# Refining an antibody against a bacterial mannose-6-phosphate isomerase domain

The target was a bacterial protein containing a type II mannose-6-phosphate isomerase C-terminal domain. Its site comprised strands bearing hydrophobic and charged side chains, together with nearby loops.

Target sequence: MIVNPNSRLSWQFHNRRKEIWRVYKNSVGIIRSMDNNQNEMEILNEGDIIKFQTEERHRLVGLSDIGVVAEIWIHTDFNNPSDEQDIVRLQDDYSRN

Starting antibody variable domains: VH: EVQLVESGGGLVQPGGSLRLSCAASGFTLLYYAMHWVRQAPGKGLEWVASIIVFLIFTSYADSVKGRFTISADTSKNTAYLQMNSLRAEDTAVYYCARSFDLSFAYWGQGTLVTVSS VL: DIQMTQSPSSLSASVGDRVTITCRASQSIGNDLAWYQQKPGKAPKLLIYSASKLASGVPSRFSGSRSGTDFTLTISSLQPEDFATYYCQQDYTFKYTFGQGTKVEIK

A model of the two together, with the target as the first chain:
Amino acid sequence: MIVNPNSRLSWQFHNRRKEIWRVYKNSVGIIRSMDNNQNEMEILNEGDIIKFQTEERHRLVGLSDIGVVAEIWIHTDFNNPSDEQDIVRLQDDYSRN
Amino acid sequence: EVQLVESGGGLVQPGGSLRLSCAASGFTLLYYAMHWVRQAPGKGLEWVASIIVFLIFTSYADSVKGRFTISADTSKNTAYLQMNSLRAEDTAVYYCARSFDLSFAYWGQGTLVTVSS
Amino acid sequence: DIQMTQSPSSLSASVGDRVTITCRASQSIGNDLAWYQQKPGKAPKLLIYSASKLASGVPSRFSGSRSGTDFTLTISSLQPEDFATYYCQQDYTFKYTFGQGTKVEIK
């Protein structure tokens, strides 16, 4: 994932996966909550690693520099692994459908 | 079918070194958390180290940090545990495991490491 | 580090008994707890993940639950193949820790 300065990705969650994020380049902001309310932004620095639970709302936020974050999916249902259809977007600045 | 096969165990003197291998099949190692877990004779399970290759991430138990190195070769779909400065308390069966939902869902058969004079 | 304290260390039971094993975390770990079964000379087998979810192929007589930092594995009706050692393990952090194990023996 790449986030430009002063930009942010979707406010979203997943039902059938967790995610692990590691910051590869520069610093980024994250917003996270178990409910739909967007909490205060947290700062992650280069090399930081974080885990998001299933149903945990999360958003990647660009700071002063381009942020680069790697992610992996941790499937939580043996019989029905997560996929692109397991994205529940609550808010998106780029008006994605 | 997911399979994990450990190899490289044996008898080694204290202060010696040994390299364990975990050959993986049925999945690509790159995107999964891989683990080493050991069990001393008659004792419980002890997590040793983990790797997530795609994230360039490793973690170690305090008991082995600085002496053991977990690594992987994605072209061979194989994880490794380099064990240096071995001690008698490192004597154990060493298992490799792969996560599902971060739980250790798939295990190899184990390989015995004996550290003895 | 997160310590996992398992209780009891061993128990004796008869086929058909209801067996409960407990595991306490030294801090909050949410539902990030797994249960494993291990028979002598074999690798561990995942029974329960995410505190209460059955792993693939595990009989429904096994169940897991959480109350705060206390986790319970229950075998509703013990079978001959269930005599084994059981371990809990937290996966909340990237420094995973196991409980010390509970040996379930024939009475």
């Amino acid at each position: 994932m790449i986030v430009n300065p002063n930009s942010r990705l979707s406010w979203q969650f997943h039902n059938r996966r967790k995610e692990i994020w590691r910051v590869y380049k520069n610093s980024v902001g994250i917003i996270r909550s178990m409910d739909n309310n967007q909490n205060e932004m947290e700062i992650l620095n280069e090399g930081d690693i974080i885990k998001f639970q299933t149903e945990e709302r999360h958003r990647l936020v660009g700071l002063s520099d381009i942020g680069v974050v790697a992610e992996i999916w941790i499937h939580t249902d043996f019989n029905n692994p997560s996929d692109e259809q397991d994205i529940v977007r609550l808010q998106d600045d780029y008006s994605r459908n | 079918e997911v399979q994990l096969v450990e190899s490289g165990g044996g008898l080694v003197q204290p202060g010696g070194s040994l390299r364990l291998s975990c050959a993986a099949s049925g999945f690509t190692l790159l995107y999964y958390a891989m683990h080493w877990v050991r069990q001393a004779p008659g004792k419980g399970l002890e997590w040793v180290a983990s790797i997530i290759v795609f994230l360039i991430f490793t973690s170690y138990a305090d008991s082995v940090k600085g002496r053991f190195t977990i690594s992987a070769d994605t072209s061979k779909n194989t994880a490794y545990l380099q064990m240096n400065s071995l001690r008698a308390e490192d004597t154990a069966v060493y298992y490799c495991a792969r996560s599902f939902d971060l739980s250790f869902a798939y295990w190899g058969q184990g390989t015995l490491v004996t550290v003895s004079s | 580090d997160i310590q996992m304290t398992q209780s009891p260390s061993s128990l004796s039971a008869s086929v058909g008994d209801r067996v409960t094993i407990t595991c306490r975390a030294s801090q909050s770990i949410g539902n990030d707890l797994a249960w494993y079964q291990q028979k002598p000379g074999k690798a561990p087998k995942l029974l329960i993940y995410s505190a209460s979810k059955l792993a693939s192929g595990v009989p429904s007589r096994f169940s897991g639950s959480r109350s705060g930092t206390d986790f319970t594995l229950t075998i509703s009706s013990l079978q001959p193949e269930d005599f084994a050692t059981y371990y809990c393990q937290q996966d909340y952090t990237f420094k995973y820790t196991f409980g010390q194990g509970t040996k379930v023996e024939i009475k």

All structures and binding effects here were computed, not measured, and may be mistaken. Antibody residues carry HC (heavy chain) or LC (light chain), numbered sequentially along each chain; unprefixed residues belong to the target. Each candidate was built from and compared with the parent sequence, the best design up to that point.

## Candidate 1

HC D101W, HC L102V, HC Y106L and LC S56D were combined. HC Asp101 had formed a salt bridge with Lys18 and touched Thr76, while HC Leu102 lay against Lys51 and Ile74. LC Ser56 contacted Phe78, which HC Tyr106 only grazed.

The modelled interface deteriorated sharply, and no reliable pose emerged. Losing the salt bridge and shortening the leucine were plausible, but inseparable, causes.

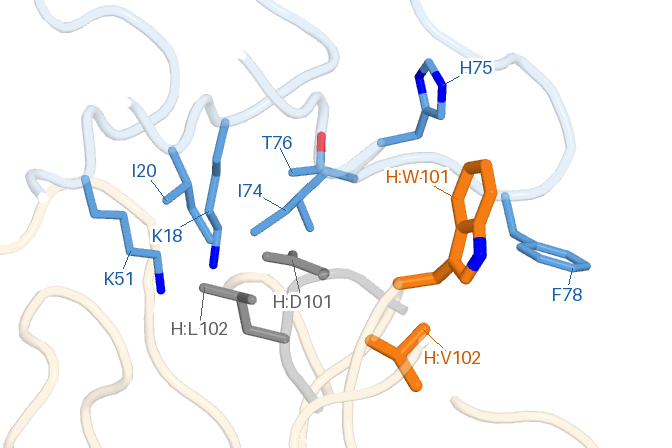
HC D101W and HC L102V near Lys18, Lys51, Ile74 and Thr76, with old side chains gray, new ones orange and target residues blue. Here and below, any dashes link polar atoms that lie close in one sampled model; only those that persist from model to model count as bonds in the text.

## Candidate 2

HC A33V and LC A55L enlarged two alanines, neither of which had steadily touched the target.

The predicted gain was large, and this became the parent sequence. HC Val33 brushed Ile72 and Ile74, and HC Ile52 now reached Ile20. LC Leu55 had no steady contact here, though later models placed it against Phe78. Extra hydrocarbon may have filled gaps beside the hydrophobic surface, but neither mutation was tested alone.

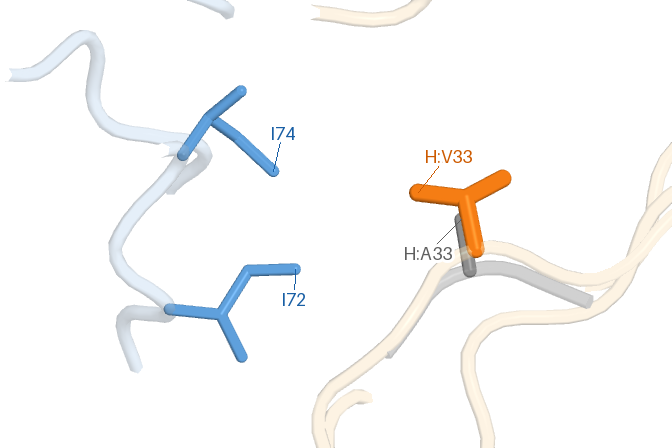
HC A33V beside Ile72 and Ile74.

## Candidate 3

HC L55D came with HC F57V. HC Leu55 had nestled among Ile20, Arg22, Ala70, Glu71 and Ile72, with a backbone hydrogen bond to Arg22. HC Phe57 rested on Ile49.

By the model, this candidate was far less likely to bind, and its placement was uncertain. Burying aspartate among nonpolar groups near Glu71 was probably costly, and valine offered less surface for Ile49.

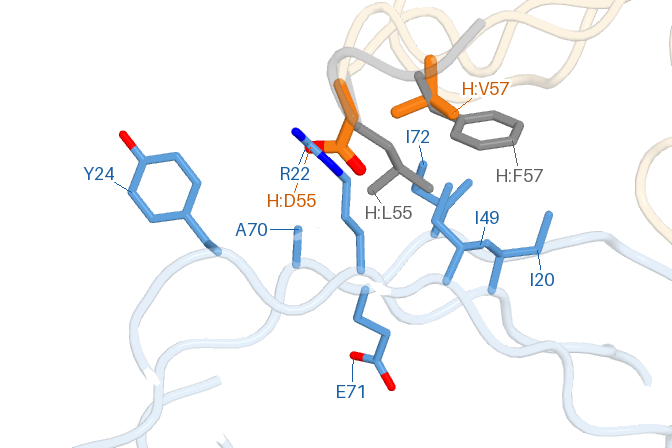
HC L55D and HC F57V near Ile20, Arg22, Ile49 and Ile72.

## Candidate 4

HC Y32E and HC I56R introduced opposite charges. HC Tyr32 had lacked steady target contact, and HC Ile56 made a backbone hydrogen bond to Arg22.

The modelled interface improved, so both mutations were kept. HC Arg56 preserved that bond and HC Glu32 found no steady partner, leaving the gain unexplained by contacts.

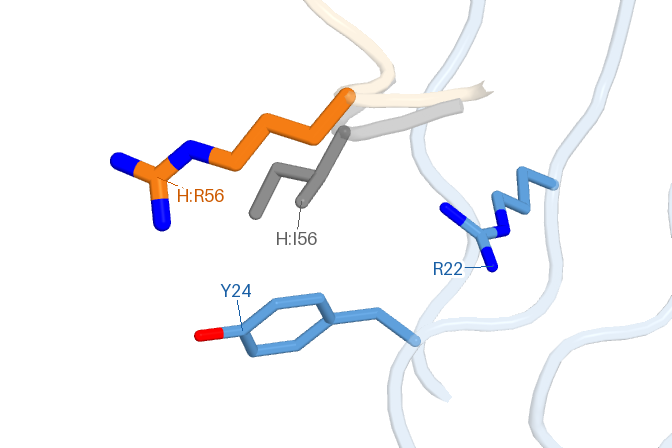
HC I56R beside Arg22 and Tyr24.

## Candidate 5

This candidate carried HC R56W, HC D101F, HC Y106F and LC Y49T. HC Arg56 had bonded to Arg22 through the backbone, and HC Asp101 paired with Lys18. HC Tyr106 and LC Tyr49 skimmed Phe78, the latter also Thr76.

It was expected to be a much weaker binder. HC Trp56 kept the backbone bond and HC Phe101 still touched Thr76, but the salt bridge vanished and LC Thr49 lost contact. Elsewhere, LC Leu55 left Phe78, HC Phe100 left Asp77, and LC Tyr92 lost its bond to Lys51. Charge pairing and loop packing both appeared to suffer.

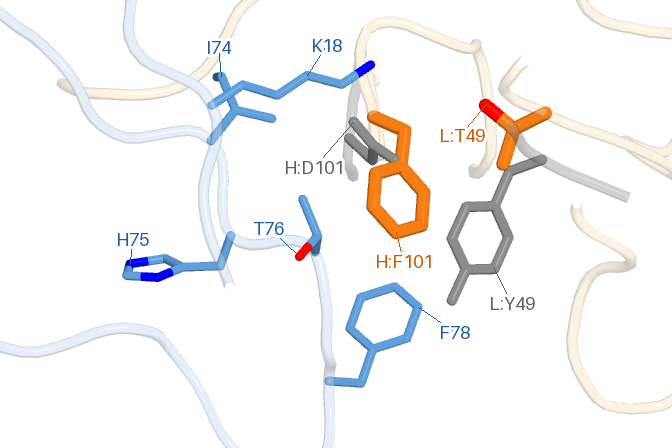
HC D101F and LC Y49T near Lys18, Thr76 and Phe78.

## Candidate 6

HC I52V shortened a side chain lying on Ile20 and Ile72. LC D32P replaced an aspartate that formed salt bridges with Lys18 and Lys51 and a hydrogen bond with Gln53.

The result was a predicted loss. HC Val52 retained only Ile72, and LC Pro32 merely grazed Gln53. Neighboring contacts shifted, including a new salt bridge from LC Asp91 to Lys18, but apparently could not make up for the missing packing and polar bonds.

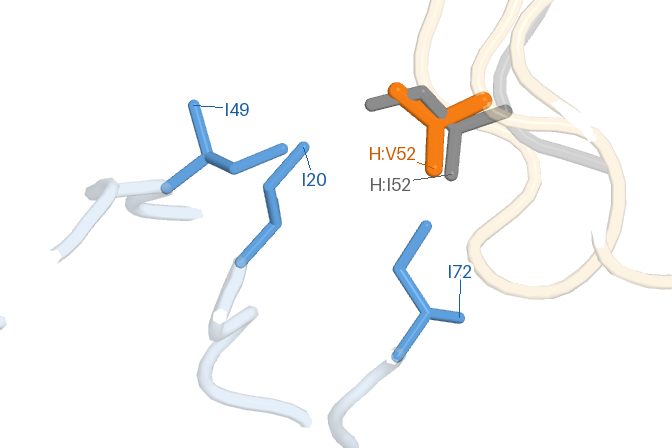
HC I52V near Ile20, Ile49 and Ile72.

## Candidate 7

HC L29I and LC G30L altered two positions with no steady target contact.

Predicted binding was essentially unchanged, and the parent sequence stayed. LC Leu30 reached Gln53, while HC Ile29 remained uninvolved. Hydrocarbon against a polar loop residue seemed to add little.

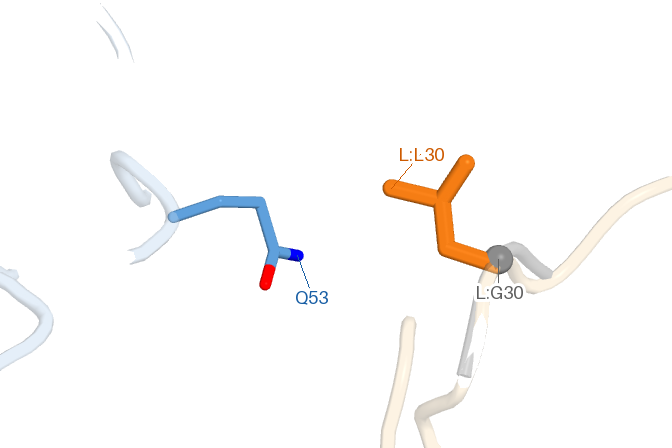
LC G30L beside Gln53.

## Candidate 8

The mutations were HC R56F, HC F100Y, LC Y49F and LC F94S. HC Arg56 had made its backbone bond to Arg22. HC Phe100 lay along His75 through Phe78, LC Tyr49 brushed Thr76 and Phe78, and LC Phe94 covered Ile20 and Ile49.

A large predicted loss followed, without a dependable pose. Serine could hardly replace an aromatic ring over two isoleucines, although the other mutations may also have contributed.

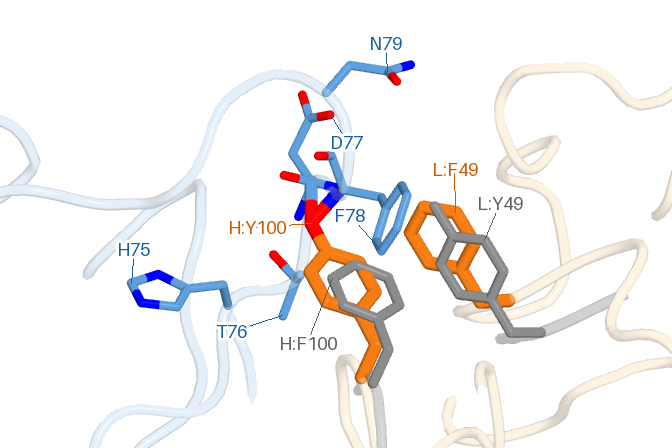
HC F100Y and LC Y49F beside His75, Thr76, Asp77 and Phe78.

## Candidate 9

HC F54Q, HC F100R, HC D101E and HC L102R were introduced together. HC Phe54 had touched Ile72, HC Phe100 the stretch from His75 to Phe78, HC Asp101 Lys18 and Thr76, and HC Leu102 Lys51 and Ile74.

The candidate was far less likely to bind, by the model, which could not settle on a pose. Three hydrophobic contacts had become polar or charged, and arginine at HC 102 would probably have faced repulsion from Lys51.

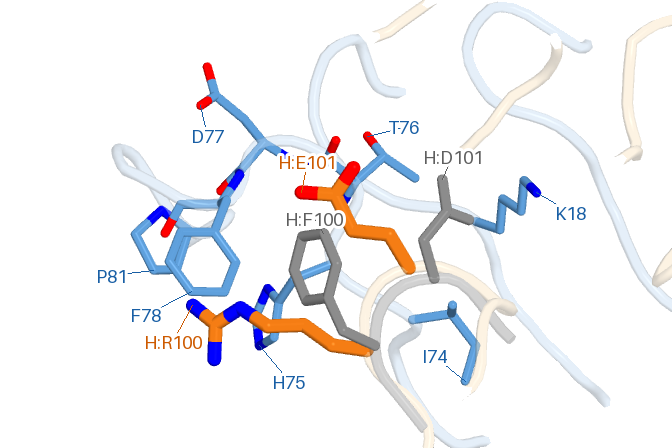
HC D101E and HC F100R, overlaid on the parent's pose, near Lys18, Thr76 and Phe78.

## Candidate 10

HC V33I and HC L102W added bulk. HC Val33 had grazed Ile72 and Ile74, and HC Leu102 sat against Lys51 and Ile74.

The modelled interface deteriorated greatly. HC Trp102 additionally reached Lys18 and Ile20 and hydrogen-bonded to Gln53, while HC Ile33 also brushed Ile20. However, HC Phe100 lost His75 and Asp77, and LC Leu55 lost Phe78. The bulk may have displaced the antibody from that loop, so more local contact did not mean a better fit.

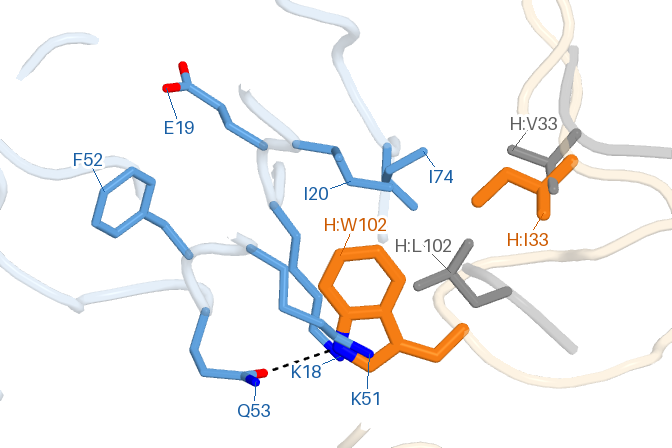
HC L102W and HC V33I near Lys18, Ile20, Lys51, Gln53 and Ile74.

## Candidate 11

HC F57H and HC L102Y joined LC D32Y and LC L55N. HC Phe57 had contacted Arg22 and Ile49, and HC Leu102 Lys51 and Ile74. LC Asp32 engaged Lys18, Lys51 and Gln53, while LC Leu55 touched Phe78.

A much weaker binder was expected, and no trustworthy pose was found. Tyrosine could not reproduce the aspartate's salt bridges, and the other mutations made hydrophobic contacts more polar; either could have mattered.

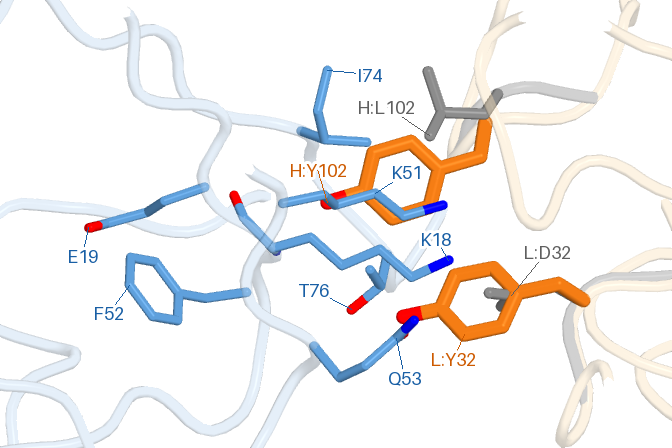
LC D32Y and HC L102Y, overlaid on the parent's pose, near Lys18, Lys51, Gln53 and Ile74.

## Candidate 12

HC F54Y added a hydroxyl to the ring on Ile72, and HC S103A removed one from a residue without steady target contact.

The modelled interface held about level, so neither was adopted. HC Tyr54 still lay on Ile72 and HC Ala103 gained no partner, suggesting that either ring could do the job.

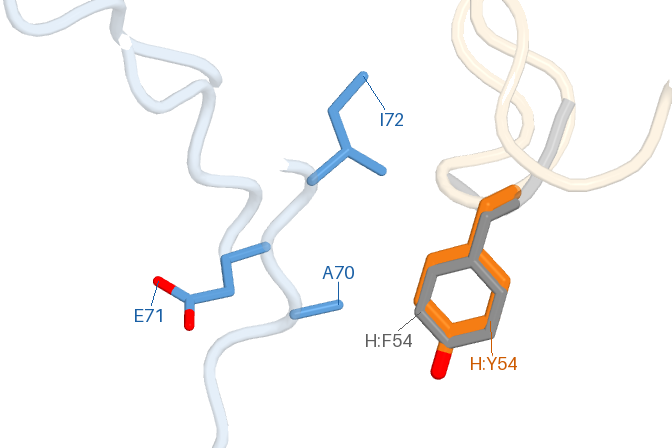
HC F54Y beside Ala70, Glu71 and Ile72.

## Candidate 13

LC G30L returned, now with LC D91N. LC Gly30 had no steady contact, and LC Asp91 made a backbone hydrogen bond to Lys51.

There was no appreciable predicted gain or loss, and the parent sequence remained. LC Leu30 again met Gln53, and LC Asn91 kept the backbone bond, which apparently did not need a charged side chain.

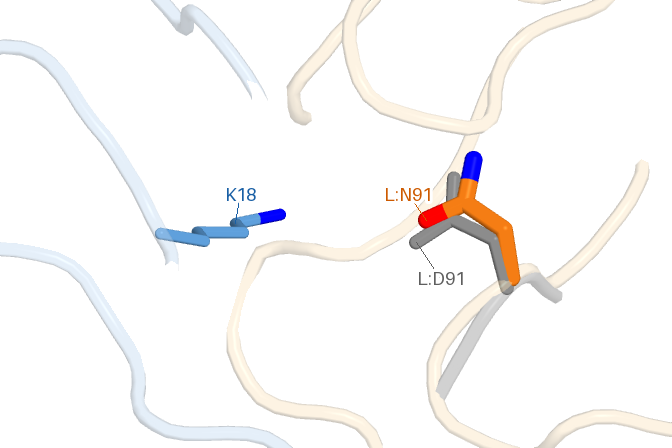
LC D91N near Lys18.

## Candidate 14

HC L102M changed the residue against Lys51 and Ile74, while LC S56G removed the side chain at a position touching Phe78.

This candidate was less likely to bind, by the model. HC Met102 kept Ile74 but traded Lys51 for Ile20, and LC Gly56 lost Phe78. Looser packing at either place could have been responsible.

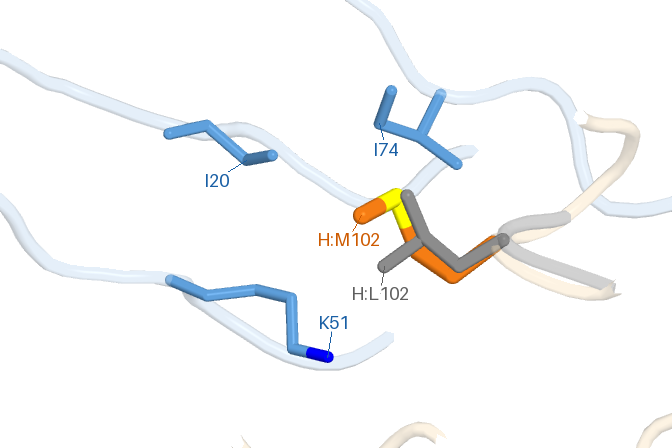
HC L102M among Ile20, Lys51 and Ile74.

## Candidate 15

HC Y31R, HC F54Y, LC G30L and LC K95V were combined. Of the old residues, only HC Phe54 had steadily touched the target, at Ile72.

The candidate was expected to be a stronger binder and became the parent sequence. HC Tyr54 stayed on Ile72, LC Leu30 met Gln53, HC Arg31 grazed Glu71, and LC Val95 made no steady contact. Since HC F54Y and LC G30L had appeared in neutral candidates, the other two mutations were likelier contributors. Attraction between HC Arg31 and Glu71 was conceivable, though no salt bridge appeared.

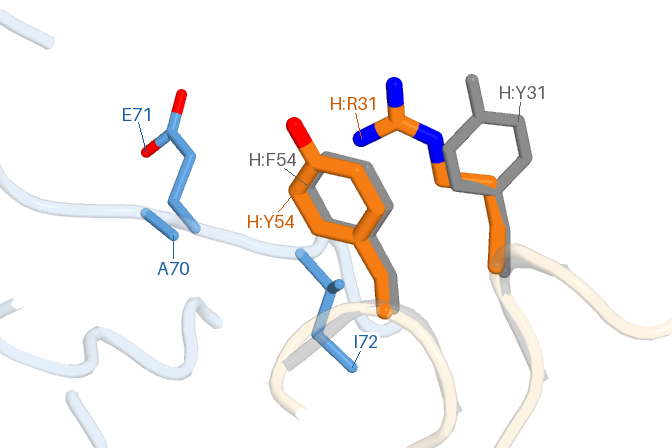
HC F54Y and HC Y31R near Ala70, Glu71 and Ile72.

## Candidate 16

HC L102F was paired with LC S56Q. In the new parent sequence, HC Leu102 touched Ile20, Lys51 and Ile74, and LC Ser56 touched Phe78.

The modelled interface deteriorated. Both replacements kept those partners, but HC Ile52 lost Ile20 and LC Asp32 lost its salt bridge to Lys51. The larger side chains may have nudged their neighbors out of place.

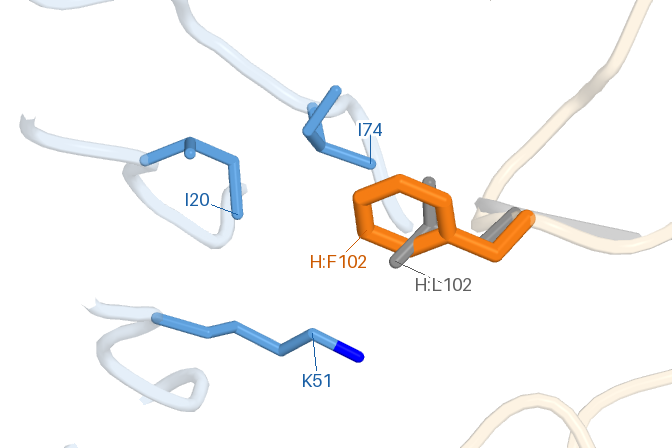
HC L102F among Ile20, Lys51 and Ile74.

## Candidate 17

HC L102T put a smaller, polar residue at the position touching Ile20, Lys51 and Ile74. HC Y106F altered a ring that skimmed Phe78.

A weaker binder was expected. HC Thr102 only grazed Lys18, Lys51 and Ile74, HC Phe106 lost contact, and LC Lys53 no longer bonded to the Thr76 backbone. Threonine probably underfilled the space that leucine had occupied.

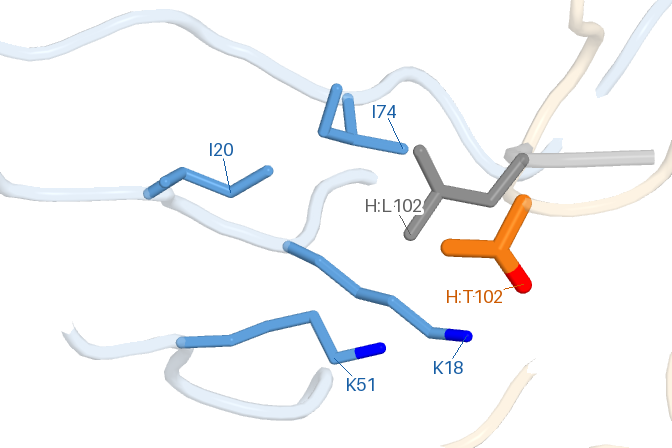
HC L102T near Lys18, Ile20, Lys51 and Ile74.

## Candidate 18

HC I52L and HC L55I accompanied LC L30K and LC D91G. HC Ile52 had lain on Ile20 and Ile72, and HC Leu55 among Ile20, Arg22 and Ala70 through Ile72. LC Leu30 touched Gln53, and LC Asp91 bonded to Lys51 through the backbone.

The predicted loss was large. HC Leu52 and HC Tyr54 both lost Ile72, while HC Ile55 lost Ile20 despite adding a backbone bond to Tyr24. LC Gly91 kept its bond, and LC Lys30 only brushed Gln53. Branching seemed to matter even between isomers, although the LC mutations could have shared the blame.

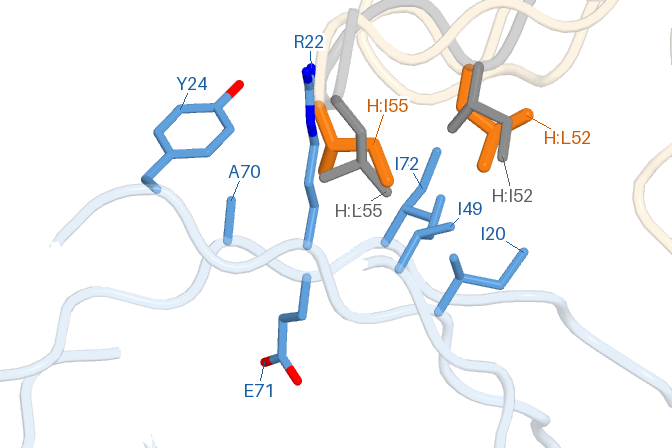
HC L55I and HC I52L near Ile20, Arg22, Tyr24 and Ile72.

## The resulting design and what the target wants

Candidate 15 was the best overall, a large predicted gain over the start with a confidently modelled interface. It carried HC Y31R, Y32E, A33V, F54Y and I56R, plus LC G30L, A55L and K95V.

Final sequence: VH: EVQLVESGGGLVQPGGSLRLSCAASGFTLLREVMHWVRQAPGKGLEWVASIIVYLRFTSYADSVKGRFTISADTSKNTAYLQMNSLRAEDTAVYYCARSFDLSFAYWGQGTLVTVSS VL: DIQMTQSPSSLSASVGDRVTITCRASQSILNDLAWYQQKPGKAPKLLIYSASKLLSGVPSRFSGSRSGTDFTLTISSLQPEDFATYYCQQDYTFVYTFGQGTKVEIK

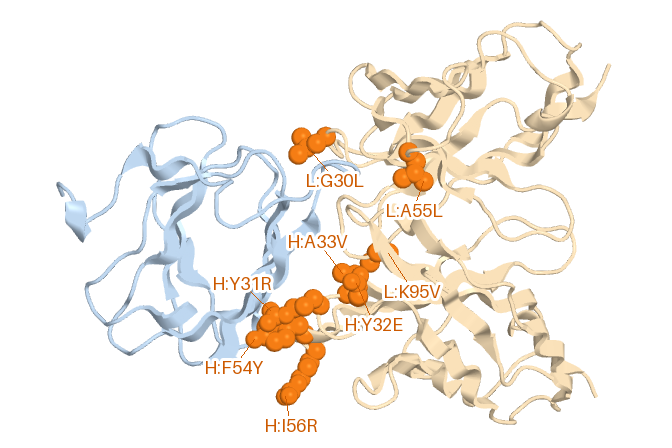
The final complex, with the target pale blue, the antibody pale orange and the mutated side chains as orange spheres.

The predictions favored closely fitted hydrophobic side chains over Ile20, Ile49, Ile72 and Ile74: HC Ile52, Leu55 and Leu102, a modest HC Val33, and aromatic rings at HC 54, HC 57 and LC 94. Around Phe78, they favored HC Phe100, supported by LC Tyr49, Leu55 and Ser56.

Lys18 and Lys51 were best served by the acidic HC Asp101 and LC Asp32. Backbone hydrogen bonds tied HC 55 and 56 to Arg22, and LC 91 and 92 to Lys51; those at HC 56 and LC 91 survived different side chains.

The predictions argued against removing those two aspartates, putting charge on the hydrophobic patch, or reshaping its close-fitting leucines and isoleucine. Every candidate that replaced HC Leu102 fared worse, though always alongside other mutations. The predicted gains came from keeping this core and adjusting the positions around it.